# An antibody against bacterial inorganic pyrophosphatase

A tyrosine on one strand of this bacterial inorganic pyrophosphatase lay against the antibody's second heavy-chain loop, with acidic residues close by. Around it, the site took in charged loops and a hydrophobic patch. All structures and outcomes described here were predicted by a model, and none was measured.

Target sequence: MEYNPQFWQALDQLLARSALVIDRPKGSSHPRFPEMVYPLDYGYLENTASMDGEGVDVWVGTAQPPALDGLLWVVDLPKGDVEVKLLYGCTPQERELAFQFQNRPPYLLAQLALRPVAPLEKS

Starting antibody Fv: VH: QVQLKESGPGLVAPSQSLSITCTVSGFSLRIYSVHWVRQPPGKGLEWLGVIARNSVAYYNSALMSRVSISKDNSKSQVFLKMKSLQTDDTAMYYCARNEYDGITGDHIIDYWGQGTSVTVSS VL: QAVVTQESALTTSPGETVTLTCRSSTGAIPGGGYVNWVQEKPDHLFTGLIGGTSYRIPGVPARFSGSLIGDKAALTITGAQTEDEAIYFCALRYDNTWVFGGGTKLTVL

HC and LC mark the antibody's heavy and light chains, and numbering is sequential along each chain. Each mutant was built on the best design so far and compared with it.

## The acidic loop and its neighbors

HC Y100L, in CDR-H3, made the antibody far less likely to bind, by the model. The tyrosine had hydrogen-bonded to target D52 and lain against D52 and E54. With leucine, no reliable complex emerged. A purely hydrocarbon side chain probably suits this acidic loop poorly.

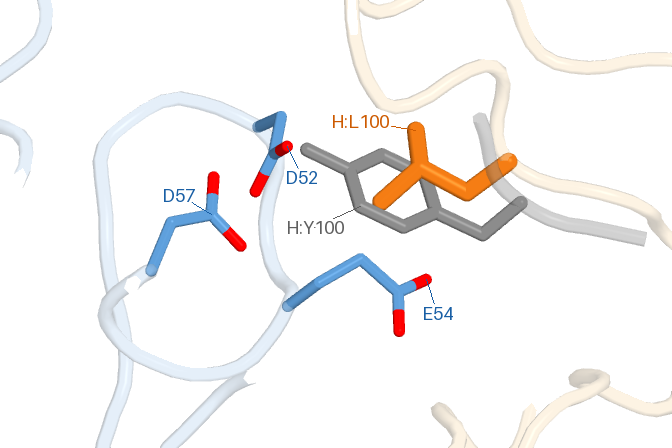
HC Y100L near target D52, E54 and D57, with the old side chain in gray, the new one in orange and target residues in blue. Only one of the repeated predictions is pictured each time, with dashes for its possible hydrogen bonds; the text follows the consensus of the predictions, so the two can differ.

With HC N54S, in CDR-H2, the model judged binding more likely. Serine kept the asparagine's contact with target Y44 and its hydrogen bonds to the backbone of N47 and T48, while giving up G53, E54 and G55. HC S33 and R53 gained hydrogen bonds to target E54, and HC V56 met target N47. The smaller side chain may have let its neighbors settle closer, and it was carried forward.

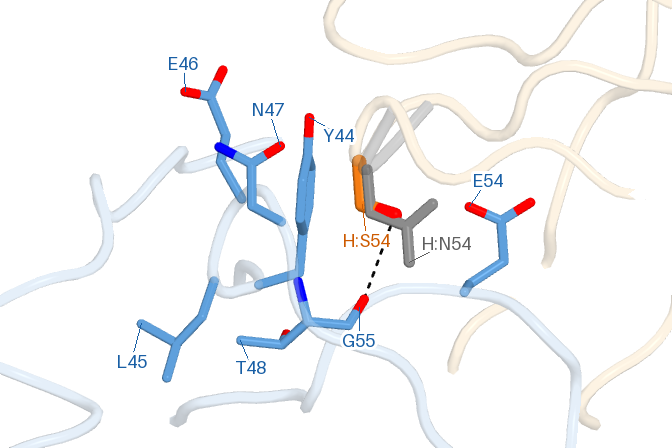
HC N54S beside target Y44, N47, T48 and E54.

Combining HC S55I in CDR-H2 with HC D101K in CDR-H3 left predicted binding far less likely. HC S55 had only grazed target N47, whereas HC D101 had hydrogen-bonded to target H30 and formed a salt bridge with R32. The mutant could not be placed with confidence. Repulsion between lysine and R32 is a plausible cause, though neither mutation was tested alone.

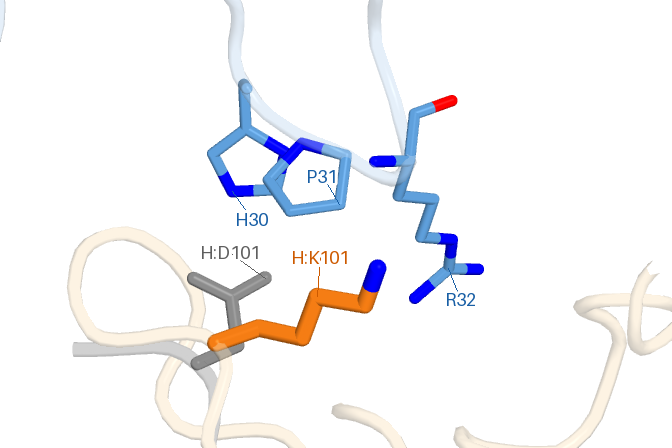
HC D101K near target H30, P31 and R32.

## Around target P78, K79 and R32

LC G31N, in CDR-L1, left the modelled chance of binding about the same. Glycine had skimmed target P78 and K79, and asparagine rested against P78. Elsewhere, HC E99 lost its salt bridge to target R24, perhaps offsetting the added contact. The mutation was set aside.

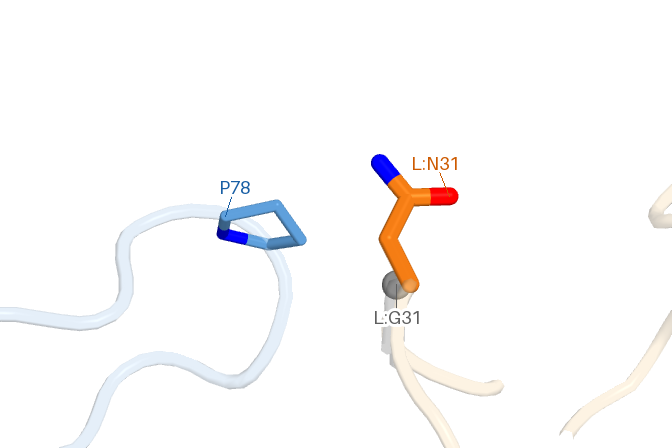
LC G31N next to target P78.

A mutant with LC G31L and LC Y34K, both in CDR-L1, was less likely to bind, by the model. Leucine reached target P78, but the new lysine found no lasting partner. The tyrosine it replaced had lain along target K79 and hydrogen-bonded to its backbone. Swapping that ring for a positive charge near another lysine is the likelier culprit, though leucine may have contributed.

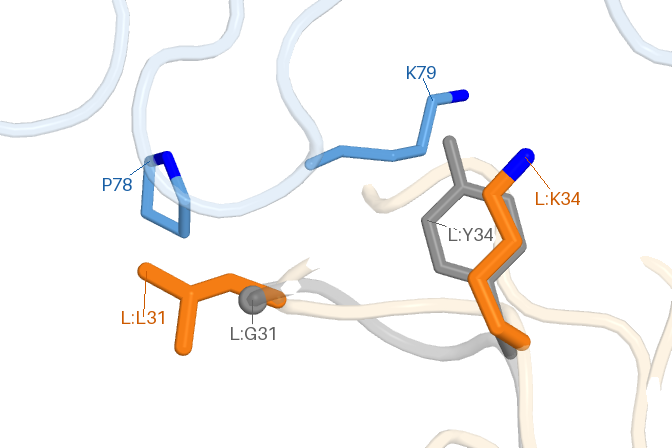
LC G31L and Y34K with target P78 and K79.

HC D106E, in CDR-H3, made no real difference to the prediction. Glutamate formed the same salt bridge with target R32 as aspartate had, suggesting that either length of acid could reach. Aspartate stayed.

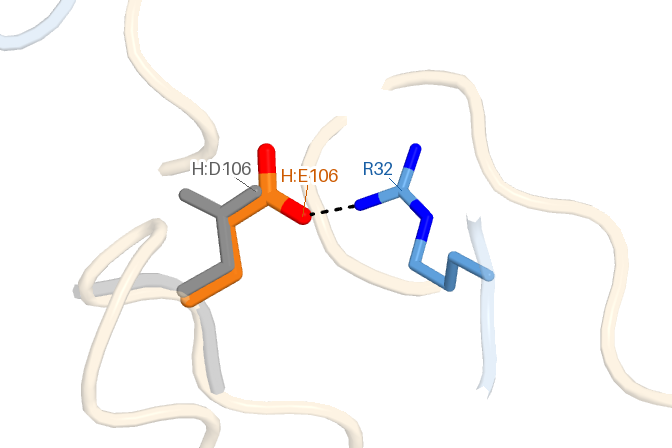
HC D106E facing target R32.

## CDR-H3, from the hydrophobic patch to the acidic loop

With HC G102S and HC I103L, the model found binding about as likely as before. Serine kept the glycine's backbone hydrogen bond to target K85, but leaned against Y42 instead of hydrogen-bonding to it. Isoleucine had touched target H30, Y38, Y42 and F101, whereas leucine touched H30, F33 and M36. One set of largely hydrophobic contacts had replaced another, and the pair was not kept at this stage.

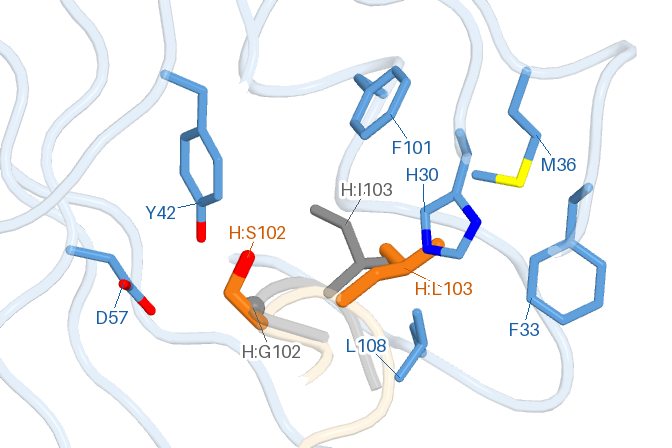
HC I103L and G102S among target H30, F33, M36, Y42 and F101.

HC S33I in CDR-H1, together with HC E99D and HC Y100N, sharply lowered the predicted likelihood of binding. Isoleucine lost the serine's hydrogen bond to target E54, and the shorter aspartate no longer reached target R24. Asparagine hydrogen-bonded to target E54 but gave up the tyrosine's hold on D52. HC H107 also lost touch with that loop. Polar contacts suffered at every mutated position, so no single mutation can take the blame.

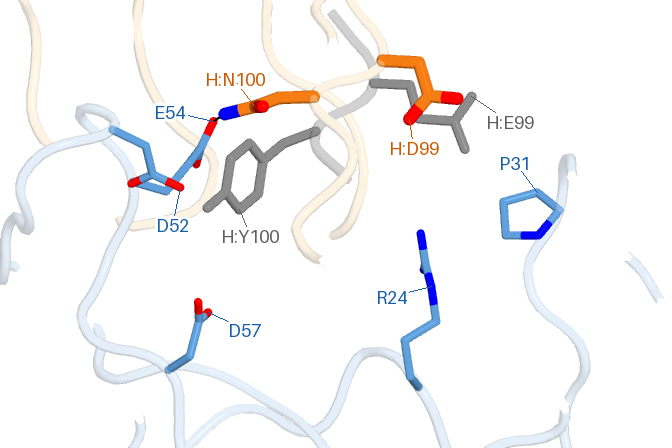
HC Y100N and E99D with target R24, D52 and E54.

The model rated HC Y100L with HC I103F less likely to bind. Leucine sat against target D52 and E54 without the tyrosine's hydrogen bond. Phenylalanine kept target H30 and F101, trading Y38 and Y42 for M36, R104 and L108. The light chain also lost contacts with target K79 and G53. As with Y100L alone, the missing hydroxyl may have mattered.

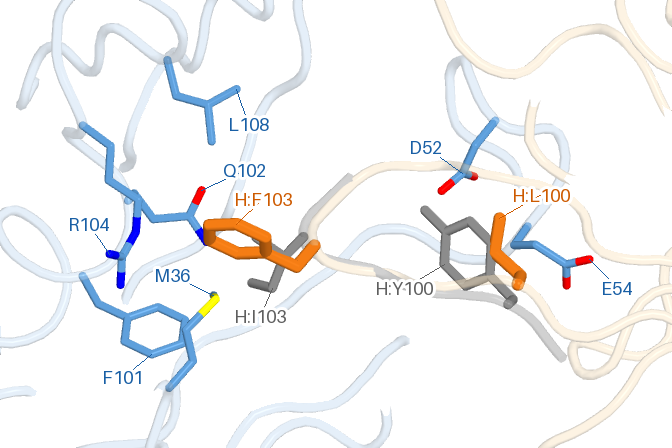
HC I103F and Y100L near target M36, D52, E54, F101 and L108.

## The target Y44 strand and the following loop

HC S54G with LC N96S, in CDR-L3, left binding about equally likely in the model. Glycine kept the backbone hydrogen bond to target N47 but lost Y44 and T48. LC S96 only brushed target D52 and G53, where asparagine had hydrogen-bonded to the G53 backbone. The lost contacts seem to have counted for little, and neither mutation was adopted.

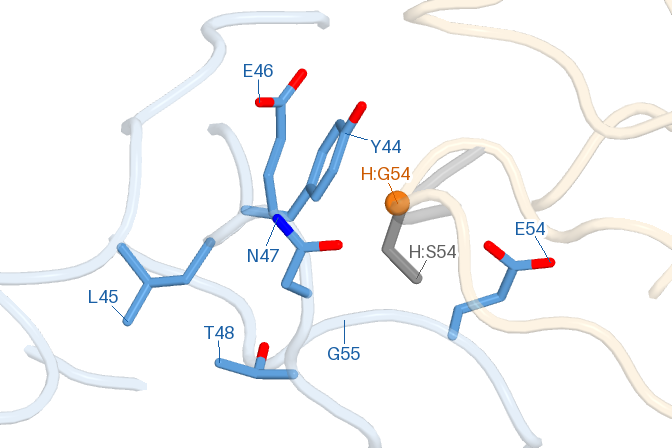
HC S54G beside target Y44, N47 and T48.

The prediction again held steady for HC S54G, HC G102R and LC G31S, and this set was also dropped. HC G54 behaved as before, and LC S31 only skimmed target P78. Arginine replaced the backbone hydrogen bonds to target Y42 and K85 with one to K79, and formed salt bridges with D23 and D57. However, hydrogen bonds to target E54 and the salt bridge to R24 disappeared elsewhere, possibly cancelling the gain.

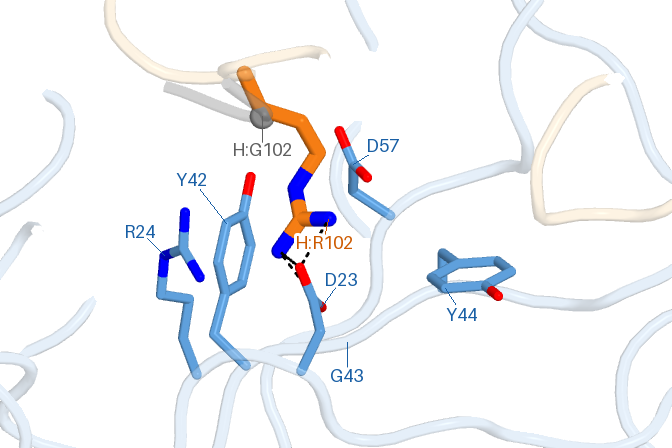
HC G102R among target D23, R24, Y42 and D57.

HC I31R in CDR-H1, paired with HC S54H, was far less likely to bind, by the model. Isoleucine had rested against target D23, and serine had fitted beside Y44, N47 and T48. The model found no dependable arrangement for the mutant. Histidine may have crowded a spot that favored small residues, but the arginine could also have been responsible.

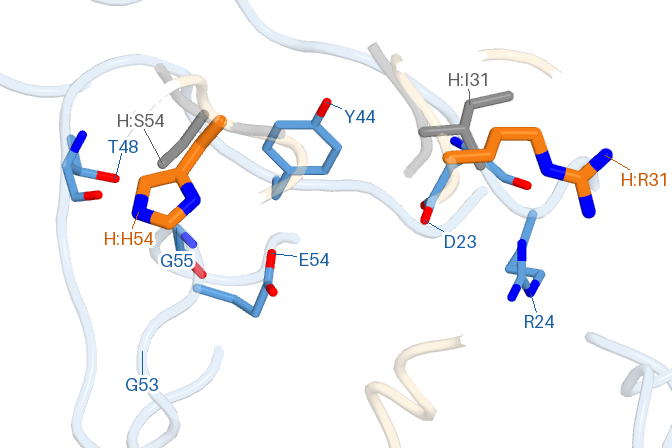
HC S54H and I31R near target D23, R24, Y44, T48 and E54.

## Target R32 and the loop around G53

Predicted binding became less likely with HC D106Q and LC Y55G, the latter in CDR-L2. Glutamine reduced the salt bridge with target R32 to a hydrogen bond, and glycine removed the ring that had lain against the same arginine. Both charge pairing and aromatic contact suit arginine, so either loss could have mattered.

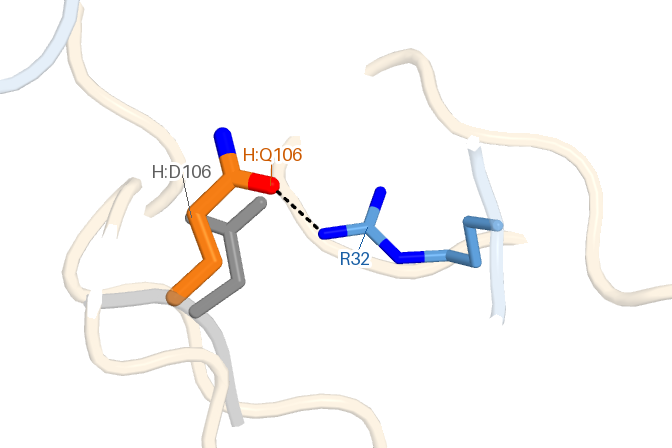
HC D106Q facing target R32.

HC I108F, in CDR-H3, with LC N96R made binding more likely, by the model. Phenylalanine lay against target R32, which isoleucine had hardly reached. LC R96 kept contact with target G53 but moved its hydrogen bonding to the backbone of S50 and M51. HC E99 took over from HC D106 in pairing with target R32, and LC Y55 gained target F33. A ring beside R32 and a longer hydrogen-bond donor could each have helped. Both mutations were carried forward.

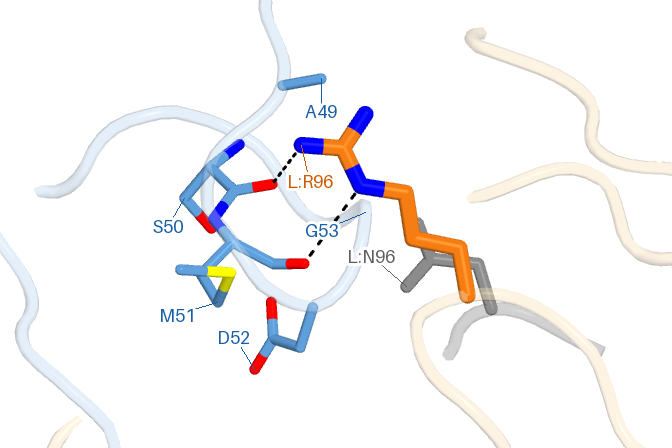
LC N96R along target S50, M51, D52 and G53.

## The acidic cluster and the hydrophobic patch

A mutant carrying HC R53N in CDR-H2, with HC D101T and HC T104Y in CDR-H3, came out far less likely to bind in the model. Asparagine stayed against target Y44 but could not keep the arginine's salt bridges with D23, E54 and D57. Threonine touched target H30 and P31 without the aspartate's hydrogen bond. Tyrosine exchanged a backbone hydrogen bond to target K79 for contacts with F33, M36, R104 and L108. Losing the positive charge among those acids is a likely cause, although it was never isolated.

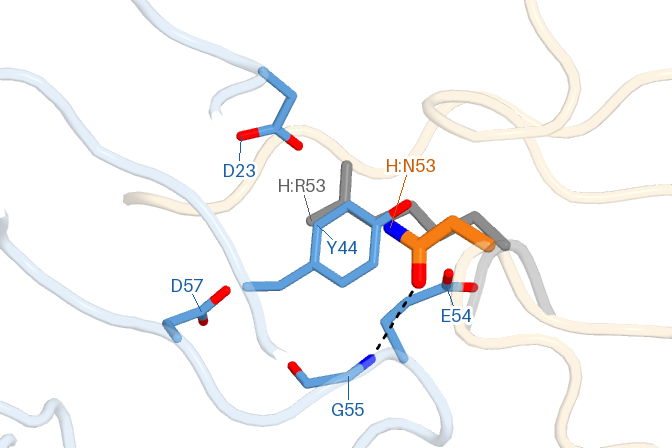
HC R53N with target D23, Y44, E54, G55 and D57.

HC G102S, HC I103L and LC G31N together raised the modelled likelihood of binding, and all were kept. This time serine preserved the backbone hydrogen bonds to target Y42 and K85 while also leaning on Y42. Leucine held target H30 and F101, exchanging Y38 and Y42 for M36. LC N31 rested against target P78, and HC S55 gained a hydrogen bond to target E46. These mutations had been neutral earlier, so the gain may have depended on combining them or on the newly present HC F108 and LC R96.

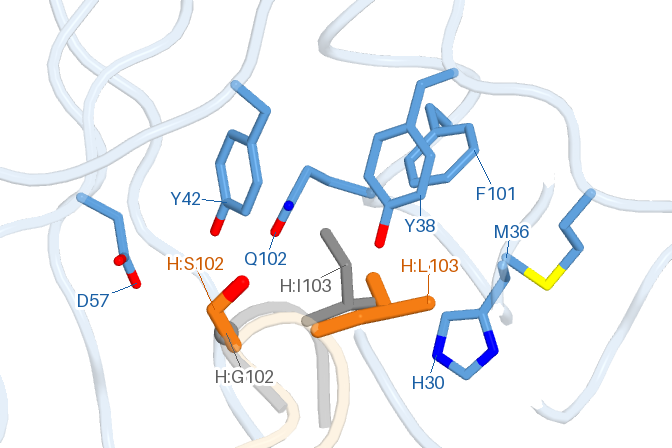
HC I103L and G102S among target H30, M36, Y38, Y42 and F101.

## What the target wants

The best design overall carried HC N54S, G102S, I103L and I108F, with LC G31N and N96R. By the model, it was far more likely to bind than the starting antibody, though its predicted interface was only moderately confident.

Final antibody Fv: VH: QVQLKESGPGLVAPSQSLSITCTVSGFSLRIYSVHWVRQPPGKGLEWLGVIARSSVAYYNSALMSRVSISKDNSKSQVFLKMKSLQTDDTAMYYCARNEYDSLTGDHFIDYWGQGTSVTVSS VL: QAVVTQESALTTSPGETVTLTCRSSTGAIPNGGYVNWVQEKPDHLFTGLIGGTSYRIPGVPARFSGSLIGDKAALTITGAQTEDEAIYFCALRYDRTWVFGGGTKLTVL

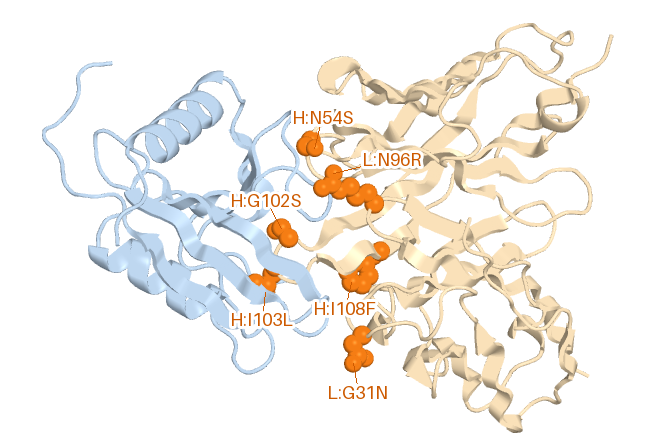
The final complex, with the target in pale blue, the antibody in pale orange and the side chains that differ from the start as orange spheres.

At the target's acidic face, the predictions favor tyrosine at HC 100 for D52, arginine at HC 53 near D23, and a small residue at HC 54 beside Y44. Around target R32, they favor acids at HC 99 and 101 and aromatic rings at HC 108 and LC 55. Near target K79, they favor LC Y34 and an acid at HC 106, which paired with that lysine in the final complex.

Serine at HC 102 and leucine at HC 103 suited target Y42 and the M36 and F101 patch, alongside asparagine at LC 31 against P78. Arginine at LC 96 suited the backbone of target S50 and M51. Much of this evidence came from combined mutations, leaving individual contributions uncertain.

The predictions argue against leucine at HC 100 and, more tentatively, against bulk at HC 54, lysine at HC 101 or LC 34, and trading salt bridges for extra hydrophobic contact.